# Tuning a nanobody against an archaeal glutamate 5-kinase

The starting design was a nanobody that rested all three CDR loops on a mostly helical face of an archaeal glutamate 5-kinase. Every structure and binding effect described here was computed, with nothing measured at the bench.

Target: MTSNPKKTREELSGAKRIVVKIGTNCLTDENSKLDEKSIEKLADDLANLKENEKEVILVSSGAIGAGVGRLSLQKMPDNMESLQAASTVGQGALMRRYSENFEEYGLHVAQILLTQEDLTDPSRFQNFKNTIRILFKWGVIPIVNENDAVAVEEIRMGDNDPLSAFTASGAGADLLIMLTDVDGLHTGDPKKEKSAKPIRTVEKVTPGIEKLTEKTSGSDFGGMYTKVQAAKIATGEGIPVVVADAREVNVLKKILSGEEIGTLFLAQK

Starting nanobody: QLQLVESGGGLVQAGGSMRLSCAASRNIELYVMGWHRQAPGKQRELVAKILFDFTAYADSVKGRFTISRDNTKNTVYLQMNSLKVEDTAVYYCAALRLSTGETYWGQGTQVTVSS

A model of the two together, with the target as the first chain:
Amino acid sequence: MTSNPKKTREELSGAKRIVVKIGTNCLTDENSKLDEKSIEKLADDLANLKENEKEVILVSSGAIGAGVGRLSLQKMPDNMESLQAASTVGQGALMRRYSENFEEYGLHVAQILLTQEDLTDPSRFQNFKNTIRILFKWGVIPIVNENDAVAVEEIRMGDNDPLSAFTASGAGADLLIMLTDVDGLHTGDPKKEKSAKPIRTVEKVTPGIEKLTEKTSGSDFGGMYTKVQAAKIATGEGIPVVVADAREVNVLKKILSGEEIGTLFLAQK
Amino acid sequence: QLQLVESGGGLVQAGGSMRLSCAASRNIELYVMGWHRQAPGKQRELVAKILFDFTAYADSVKGRFTISRDNTKNTVYLQMNSLKVEDTAVYYCAALRLSTGETYWGQGTQVTVSS
């Protein structure tokens, strides 16, 4: 608690290159159908950043769920082949919705699909970084997602939280904003503990912070464990992270104005 | 600077097993950690790599070798089973920092598989 939280938050307004990650629960309804109002709000928020001359990358989730909803499947498939197939249907639907919403602002989007192998191969990762650089020159919004169709390893990156951190690092981002269905990290599960309080600033991700989320990750809010792991990655690269509720009105504008919403994870030296 | 120290090498009979360890001087969570090997007269080749839960293996070792890590100990492991004479090499631990492209190497540990 040695930093001035208000001054630290105010410095976020200087971020030029911003990665925004949006979680699955923020893009689909209870029936796994794409939530058009949520996608429209996200596009409005991102377009506002572009109008203020920010460079923006979106890391999107929700392709599998969107596919389940579009095909009207009765429930989430429980085998990898069906999940991969659903993701291909959903990714197309998702990108179409993004394109339509950004078109209303005169903005173009680009689809970038990555596997974990791409992230661990220096030449492929360099190609990704070069592609992002060129898209920024053209004023195109890159939309990054995992390529689920060919990512068949038993160990995966989860709900794209780690992907967003590596995207931020590779793109040279000044800020990573992770949008979810809760207003950041809390001292406990606010649904179970009446005394749970929001944590507004995390100076360093410690084992204590990690353990706060590990025992409850299977039943906790928004998969906070993976978000804390992604924050540890990005802050270790010198990139601050904010985890905030996607439903907050003007959430991106408020974060960049220095408002104390969500949880700010401070960049490490 | 990140320093890597391998251990666990030695002499083993074909069909046997061996576990290599790589102790890092600092936190390794931000790195693509890997094992490479160099047999006499050959170029260094990737054996296995790990980033978070993602692992990948050279075709020649799939099903026989397993890479894992323990972030609390800043250590990466290579479990080598069903060893063949062809696995004889100096094994190197490597750490790649994606943001910079820099790769850090250990000094290597000799693995010798006898028939």
């Amino acid at each position: 608690m040695t930093s001035n939280p208000k001054k630290t938050r105010e410095e976020l307004s200087g971020a030029k290159r911003i990665v925004v990650k949006i979680g699955t629960n923020c893009l689909t309804d209870e029936n796994s159908k794409l939530d058009e109002k949520s996608i429209e709000k996200l596009a409005d928020d991102l377009a506002n950043l572009k109008e203020n001359e920010k460079e923006v990358i979106l890391v999107s989730s929700g392709a599998i769920g969107a596919g389940v909803g579009r095909l009207s499947l009765q429930k989430m498939p429980d085998n990898m082949e069906s999940l991969q197939a659903a993701s291909t249907v959903g990714q197309g639907a998702l990108m179409r919705r993004y394109s339509e919403n950004f078109e209303e602002y005169g903005l173009h989007v680009a689809q970038i699909l990555l596997t974990q192998e791409d992230l661990t191969d220096p030449s492929r990762f360099q190609n990704f970084k070069n592609t992002i650089r060129i898209l920024f020159k053209w004023g195109v919004i890159p939309i990054v997602n995992e390529n689920d169709a060919v990512a068949v390893e038993e160990i995966r990156m989860g709900d794209n939280d780690p992907l967003s951190a590596f995207t931020a690092s590779g793109a040279g981002a000044d800020l990573l904003i992770m949008l979810t269905d809760v207003d950041g990290l809390h001292t406990g599960d606010p649904k179970k503990e009446k005394s749970a309080k929001p944590i507004r600033t995390v100076e360093k991700v410690t084992p204590g912070i990690e353990k706060l989320t590990e025992k409850t990750s299977g039943s906790d809010f928004g998969g906070m464990y993976t978000k804390v792991q992604a924050a540890k990655i990005a802050t270790g690269e010198g990139i601050p992270v904010v985890v905030a509720d996607a439903r907050e009105v003007n959430v991106l504008k408020k974060i960049l104005s220095g408002e104390e919403i969500g949880t700010l994870f401070l960049a490490q030296k | 600077q990140l320093q890597l120290v391998e251990s666990g090498g030695g002499l083993v009979q074909a069909g046997g097993s061996m576990r290599l360890s790589c102790a890092a001087s600092r936190n390794i969570e931000l790195y693509v950690m890997g094992w490479h090997r160099q047999a006499p007269g050959k170029q260094r080749e990737l054996v296995a790599k790990i980033l978070f839960d993602f692992t990948a293996y050279a075709d020649s070792v799939k099903g026989r070798f397993t890479i894992s890590r323990d972030n609390t100990k800043n250590t990466v492991y290579l479990q080598m089973n069903s060893l063949k004479v062809e696995d004889t090499a100096v094994y190197y631990c490597a750490a790649l920092r994606l943001s910079t492209g820099e790769t850090y190497w250990g000094q290597g540990t000799q693995v010798t598989v006898s028939s």

Numbering is sequential along each chain and follows no antibody scheme. In CDR1, E29 formed a salt bridge with target K232, L30 lay against target I233 and G236, and V32 touched target T120. In CDR2, K49 paired with target E117, while L51, F52 and F54 covered a surface including target T120, P162 and F166. CDR3 placed L96 and L98 against target P122 and F125, respectively, and reached target E237 with R97 and S99.

## Round 1: D53->E

D53 in CDR2 only grazed target I155. Glutamate came out about level with the starting design in the prediction, so D53 stayed. E53 found no consistent partner, and binder F52 lost its contact with target F166. Position 53 probably contributed too little for a longer acid to matter.

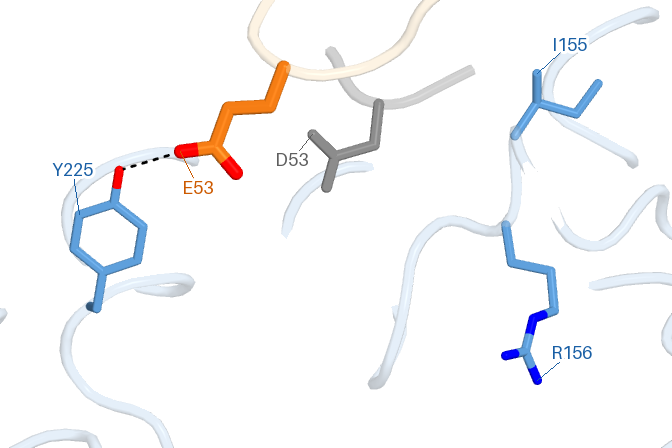
D53->E near target I155, R156 and Y225, with the old side chain gray, the new one orange and target residues blue. Each close-up shows one of several predicted models, with close polar atoms joined by dashes; only those that persist from model to model count as bonds in the text.

## Round 2: K49->N

K49 in CDR2 made a salt bridge to target E117 and both touched and hydrogen-bonded to target T120. The prediction put asparagine behind, and lysine was retained. The variant had no reliable pose, but a shorter, neutral side chain would presumably give up the charge pairing.

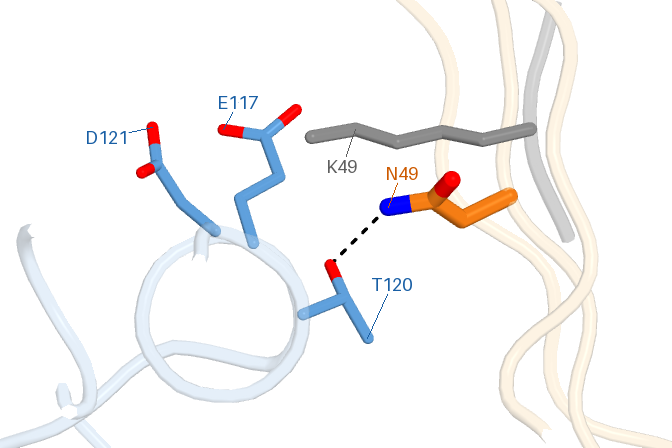
K49->N beside target E117, T120 and D121.

## Round 3: L30->S

L30 in CDR1 leaned on target I233 and G236. Serine came out far ahead in the prediction and became part of the running best. S30 sat against target E237 and hydrogen-bonded to it, while binder L98 gained a backbone hydrogen bond to target K129. A small hydroxyl likely suited the neighboring carboxylate better than leucine did, and may have let CDR3 settle more favorably.

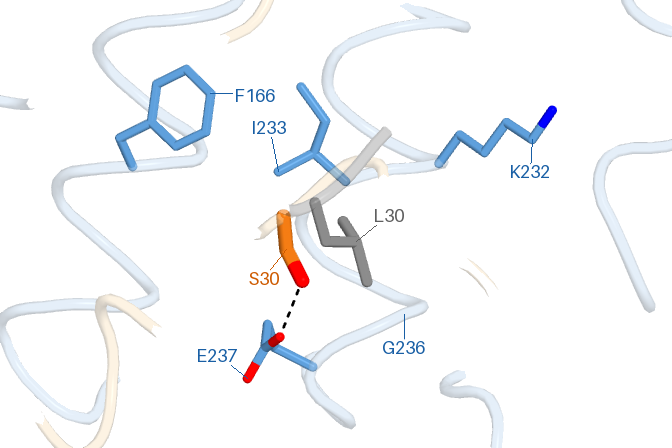
L30->S among target F166, K232, I233, G236 and E237.

## Round 4: V32->D

V32 in CDR1 rested on target T120. With aspartate, the design fell far behind the running best in the prediction, so valine stayed. No dependable pose emerged. One plausible cost was removing water from a carboxylate at a spot with no compensating positive charge.

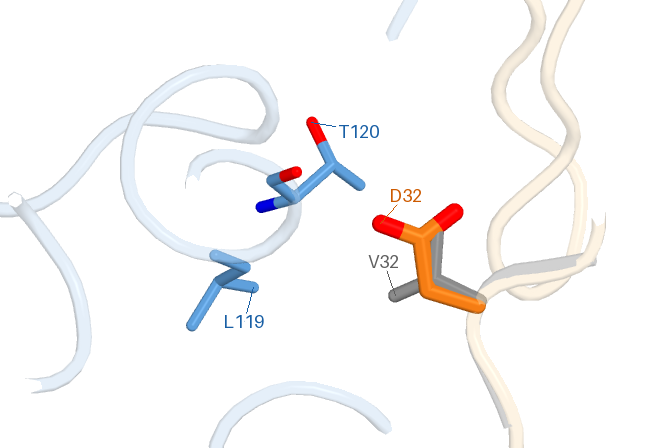
V32->D laid onto the earlier design's pose, near target L119 and T120.

## Round 5: K49->V

In the running best, binder K49 paired with target E117 and hydrogen-bonded to target T120, including its backbone. Valine came out far behind in the prediction and was dropped. V49 still touched T120 but made none of the polar bonds. Together with the asparagine result, this suggested that lysine's reach and charge mattered more than simple contact.

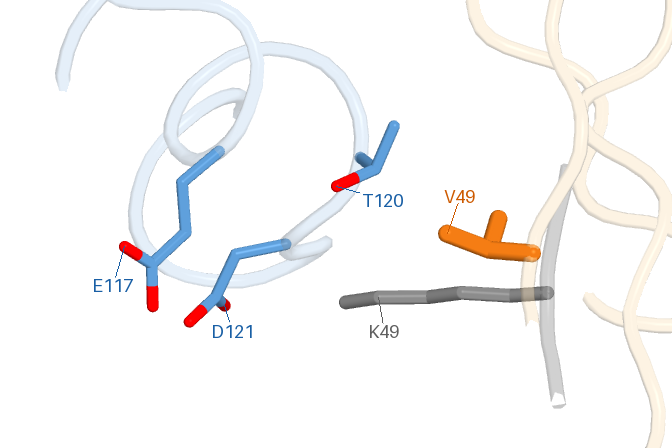
V49 and the original K49 beside target E117, T120 and D121.

## Round 6: L98->K

L98 in CDR3 nestled against target F125 and F166, with a backbone hydrogen bond to target K129. The prediction placed lysine far behind, and leucine remained. The variant could not be positioned with confidence, though a charged amine would probably fit poorly against two aromatic rings that had sheltered a hydrocarbon.

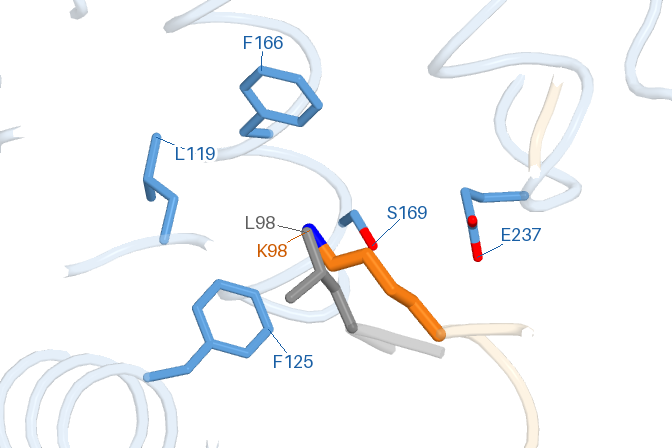
L98->K with target L119, F125, F166, S169 and E237.

## Round 7: R97->K

R97 in CDR3 formed a salt bridge with target E237. Lysine came out behind in the prediction, leaving arginine in place. K97 kept the positive charge but hardly reached E237. Arginine's greater length and broad guanidinium group likely gave it better geometry for this pairing.

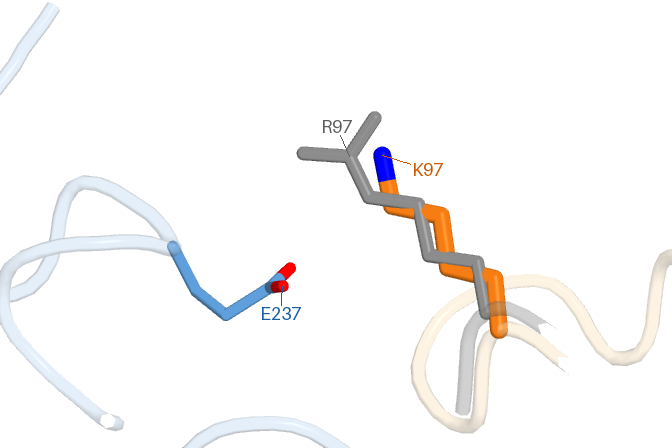
R97->K next to target E237.

## Round 8: L51->W

L51 in CDR2 contacted target T120 and F166. Tryptophan landed far behind in the prediction and was not kept. W51 added contacts with target Q116 and L119, but binder K49 lost its salt bridge to target E117, and binder F54 exchanged target T120 for P162. The large ring appeared to gain its own contacts at the expense of its neighbors.

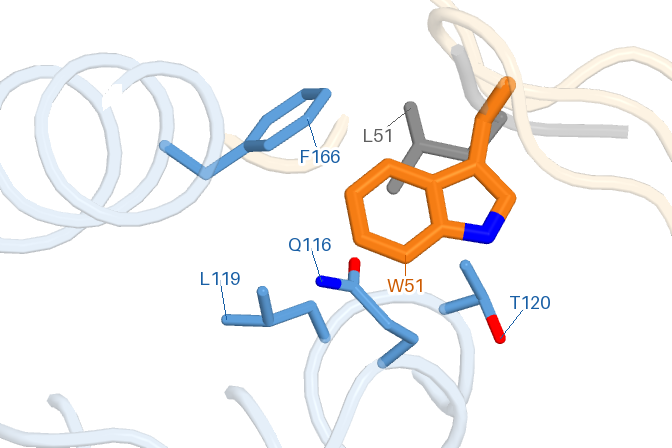
L51->W among target Q116, L119, T120 and F166.

## Round 9: L51->P

The same binder leucine, lying against target T120 and F166, was changed to proline. This substitution also came out far behind in the prediction and was discarded. There was no trustworthy pose to inspect. Proline restricts the backbone and lacks an amide hydrogen, so it may have distorted CDR2.

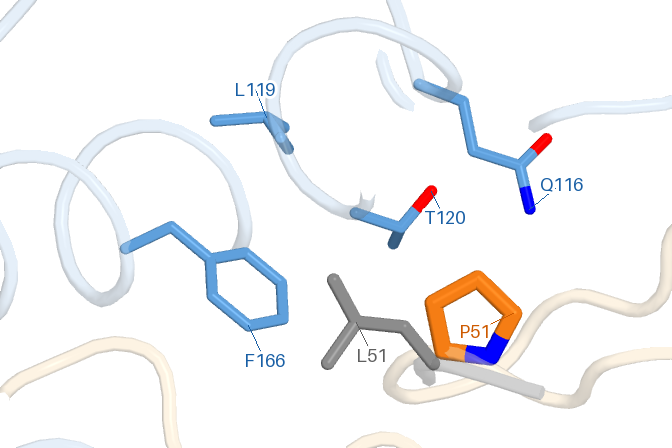
L51->P with target Q116, L119, T120 and F166.

## Round 10: F52->Y

In the running best, F52 in CDR2 lay across target P162, F166, Q229 and I233. Tyrosine came out ahead in the prediction and was carried forward with S30. In this model Y52 touched only P162 and F166 and made no new hydrogen bond, so the contacts did not explain the gain. Its hydroxyl may have suited a partly exposed edge of the patch.

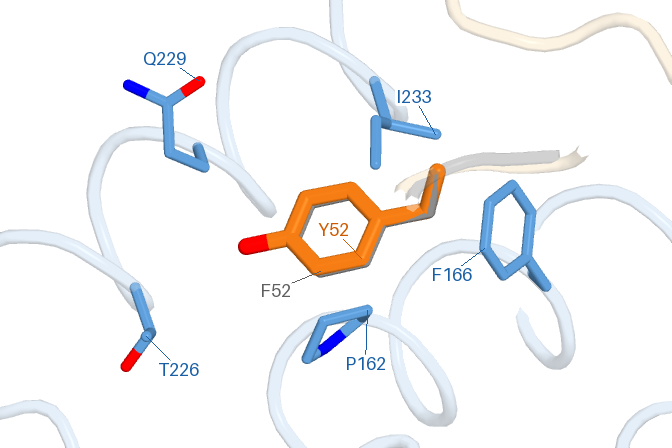
F52->Y near target P162, F166, T226, Q229 and I233.

## Round 11: S30->D

Binder S30 touched target E237 and hydrogen-bonded to it. Aspartate put the design far behind in the prediction, so serine stayed. The pose was uncertain, but the substitution replaced a hydrogen-bond donor with a negative charge beside a glutamate, making repulsion a likely cause.

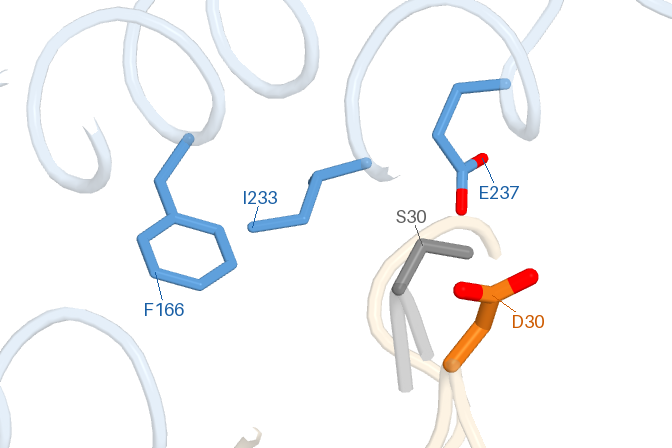
S30->D beside target F166, I233 and E237.

## Round 12: L51->W

Tryptophan was tried again, now next to binder Y52, where L51 contacted target L119, T120 and F166. It came out far behind the running best in the prediction, and leucine was retained. This time no reliable pose was found. The neighboring tyrosine apparently did nothing to make room for the larger ring.

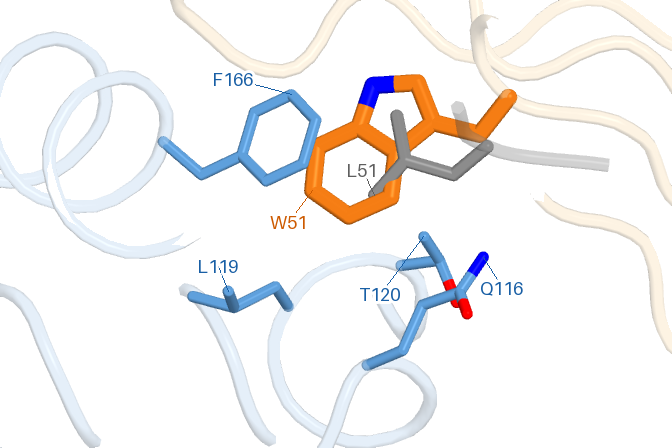
L51->W alongside target Q116, L119, T120 and F166.

## Round 13: L96->F

L96 in CDR3 sat against target P122. The prediction put phenylalanine ahead, and it joined S30 and Y52 in the running best. F96 kept the P122 contact and also reached target F125. Aromatic rings often fit well against proline and other aromatics, so fuller coverage of this nonpolar patch probably accounted for the gain.

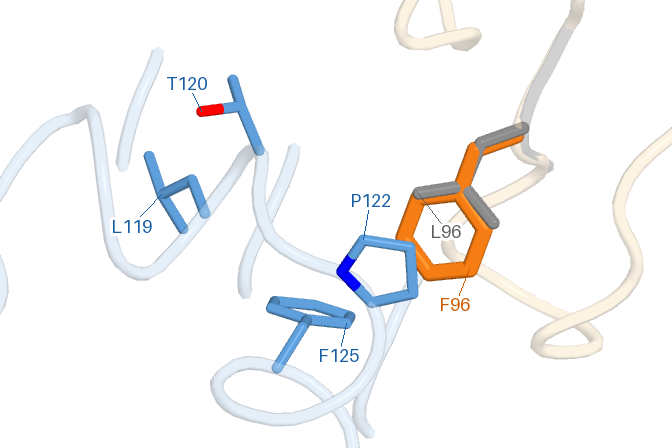
L96->F near target L119, T120, P122 and F125.

## Round 14: L51->Y

Binder L51 still rested on target T120 and F166. Tyrosine came out far behind in the prediction and was not adopted. Y51 kept both contacts, but the nanobody shifted. Binder F96 and L98 gained contacts with target T120 and S169, respectively, while binder E29 stopped packing against target K232 and binder S30 lost its hold on target E237. The added bulk seemed to displace CDR1.

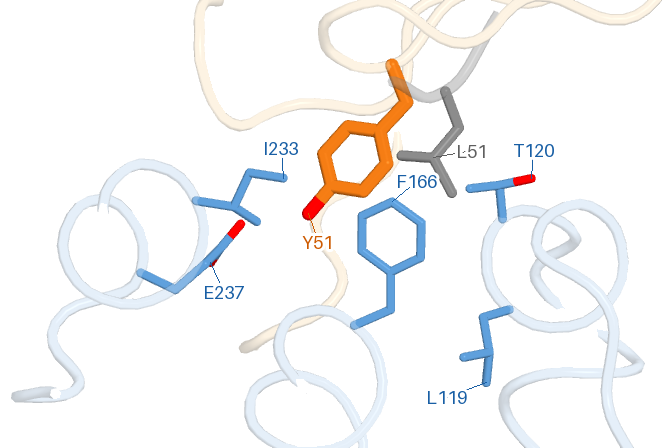
L51->Y with target L119, T120, F166, I233 and E237.

## The overall best and what this target wants

The best design carried L30->S + F52->Y + L96->F. It came out far ahead of the start in the prediction, with a confidently modelled interface in which binder Y52 also touched target Q229 and I233.

Final nanobody: QLQLVESGGGLVQAGGSMRLSCAASRNIESYVMGWHRQAPGKQRELVAKILYDFTAYADSVKGRFTISRDNTKNTVYLQMNSLKVEDTAVYYCAAFRLSTGETYWGQGTQVTVSS

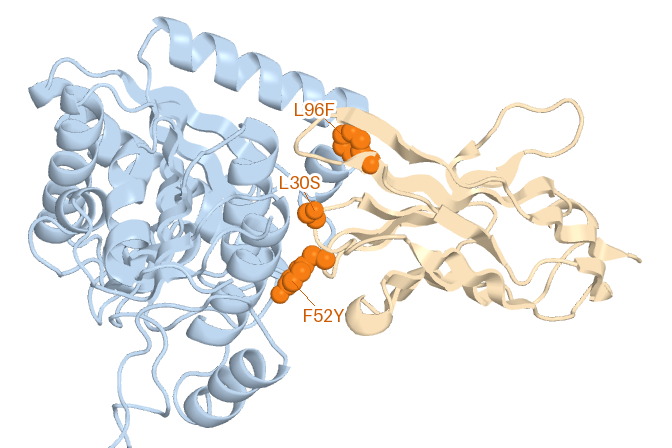
The final complex, with the target pale blue, the binder pale orange and side chains that differ from the start as orange spheres.

The predictions favored a nonpolar center over target T120, P122, F125, P162 and F166. On the binder, that meant aliphatic V32, L51 and L98, with aromatic Y52 and F96. Around it they favored long, positive K49 and R97 reaching target E117 and E237, respectively, and a small hydrogen-bond donor, S30, also facing E237. Binder E29, F54 and S99 made contacts too, but were never varied.

The predictions argued against acids at binder positions 30 and 32, lysine at 98, and shorter replacements at 49 or 97. They also opposed proline or large rings at 51, where leucine appeared to fill the space without disturbing the polar contacts on either side.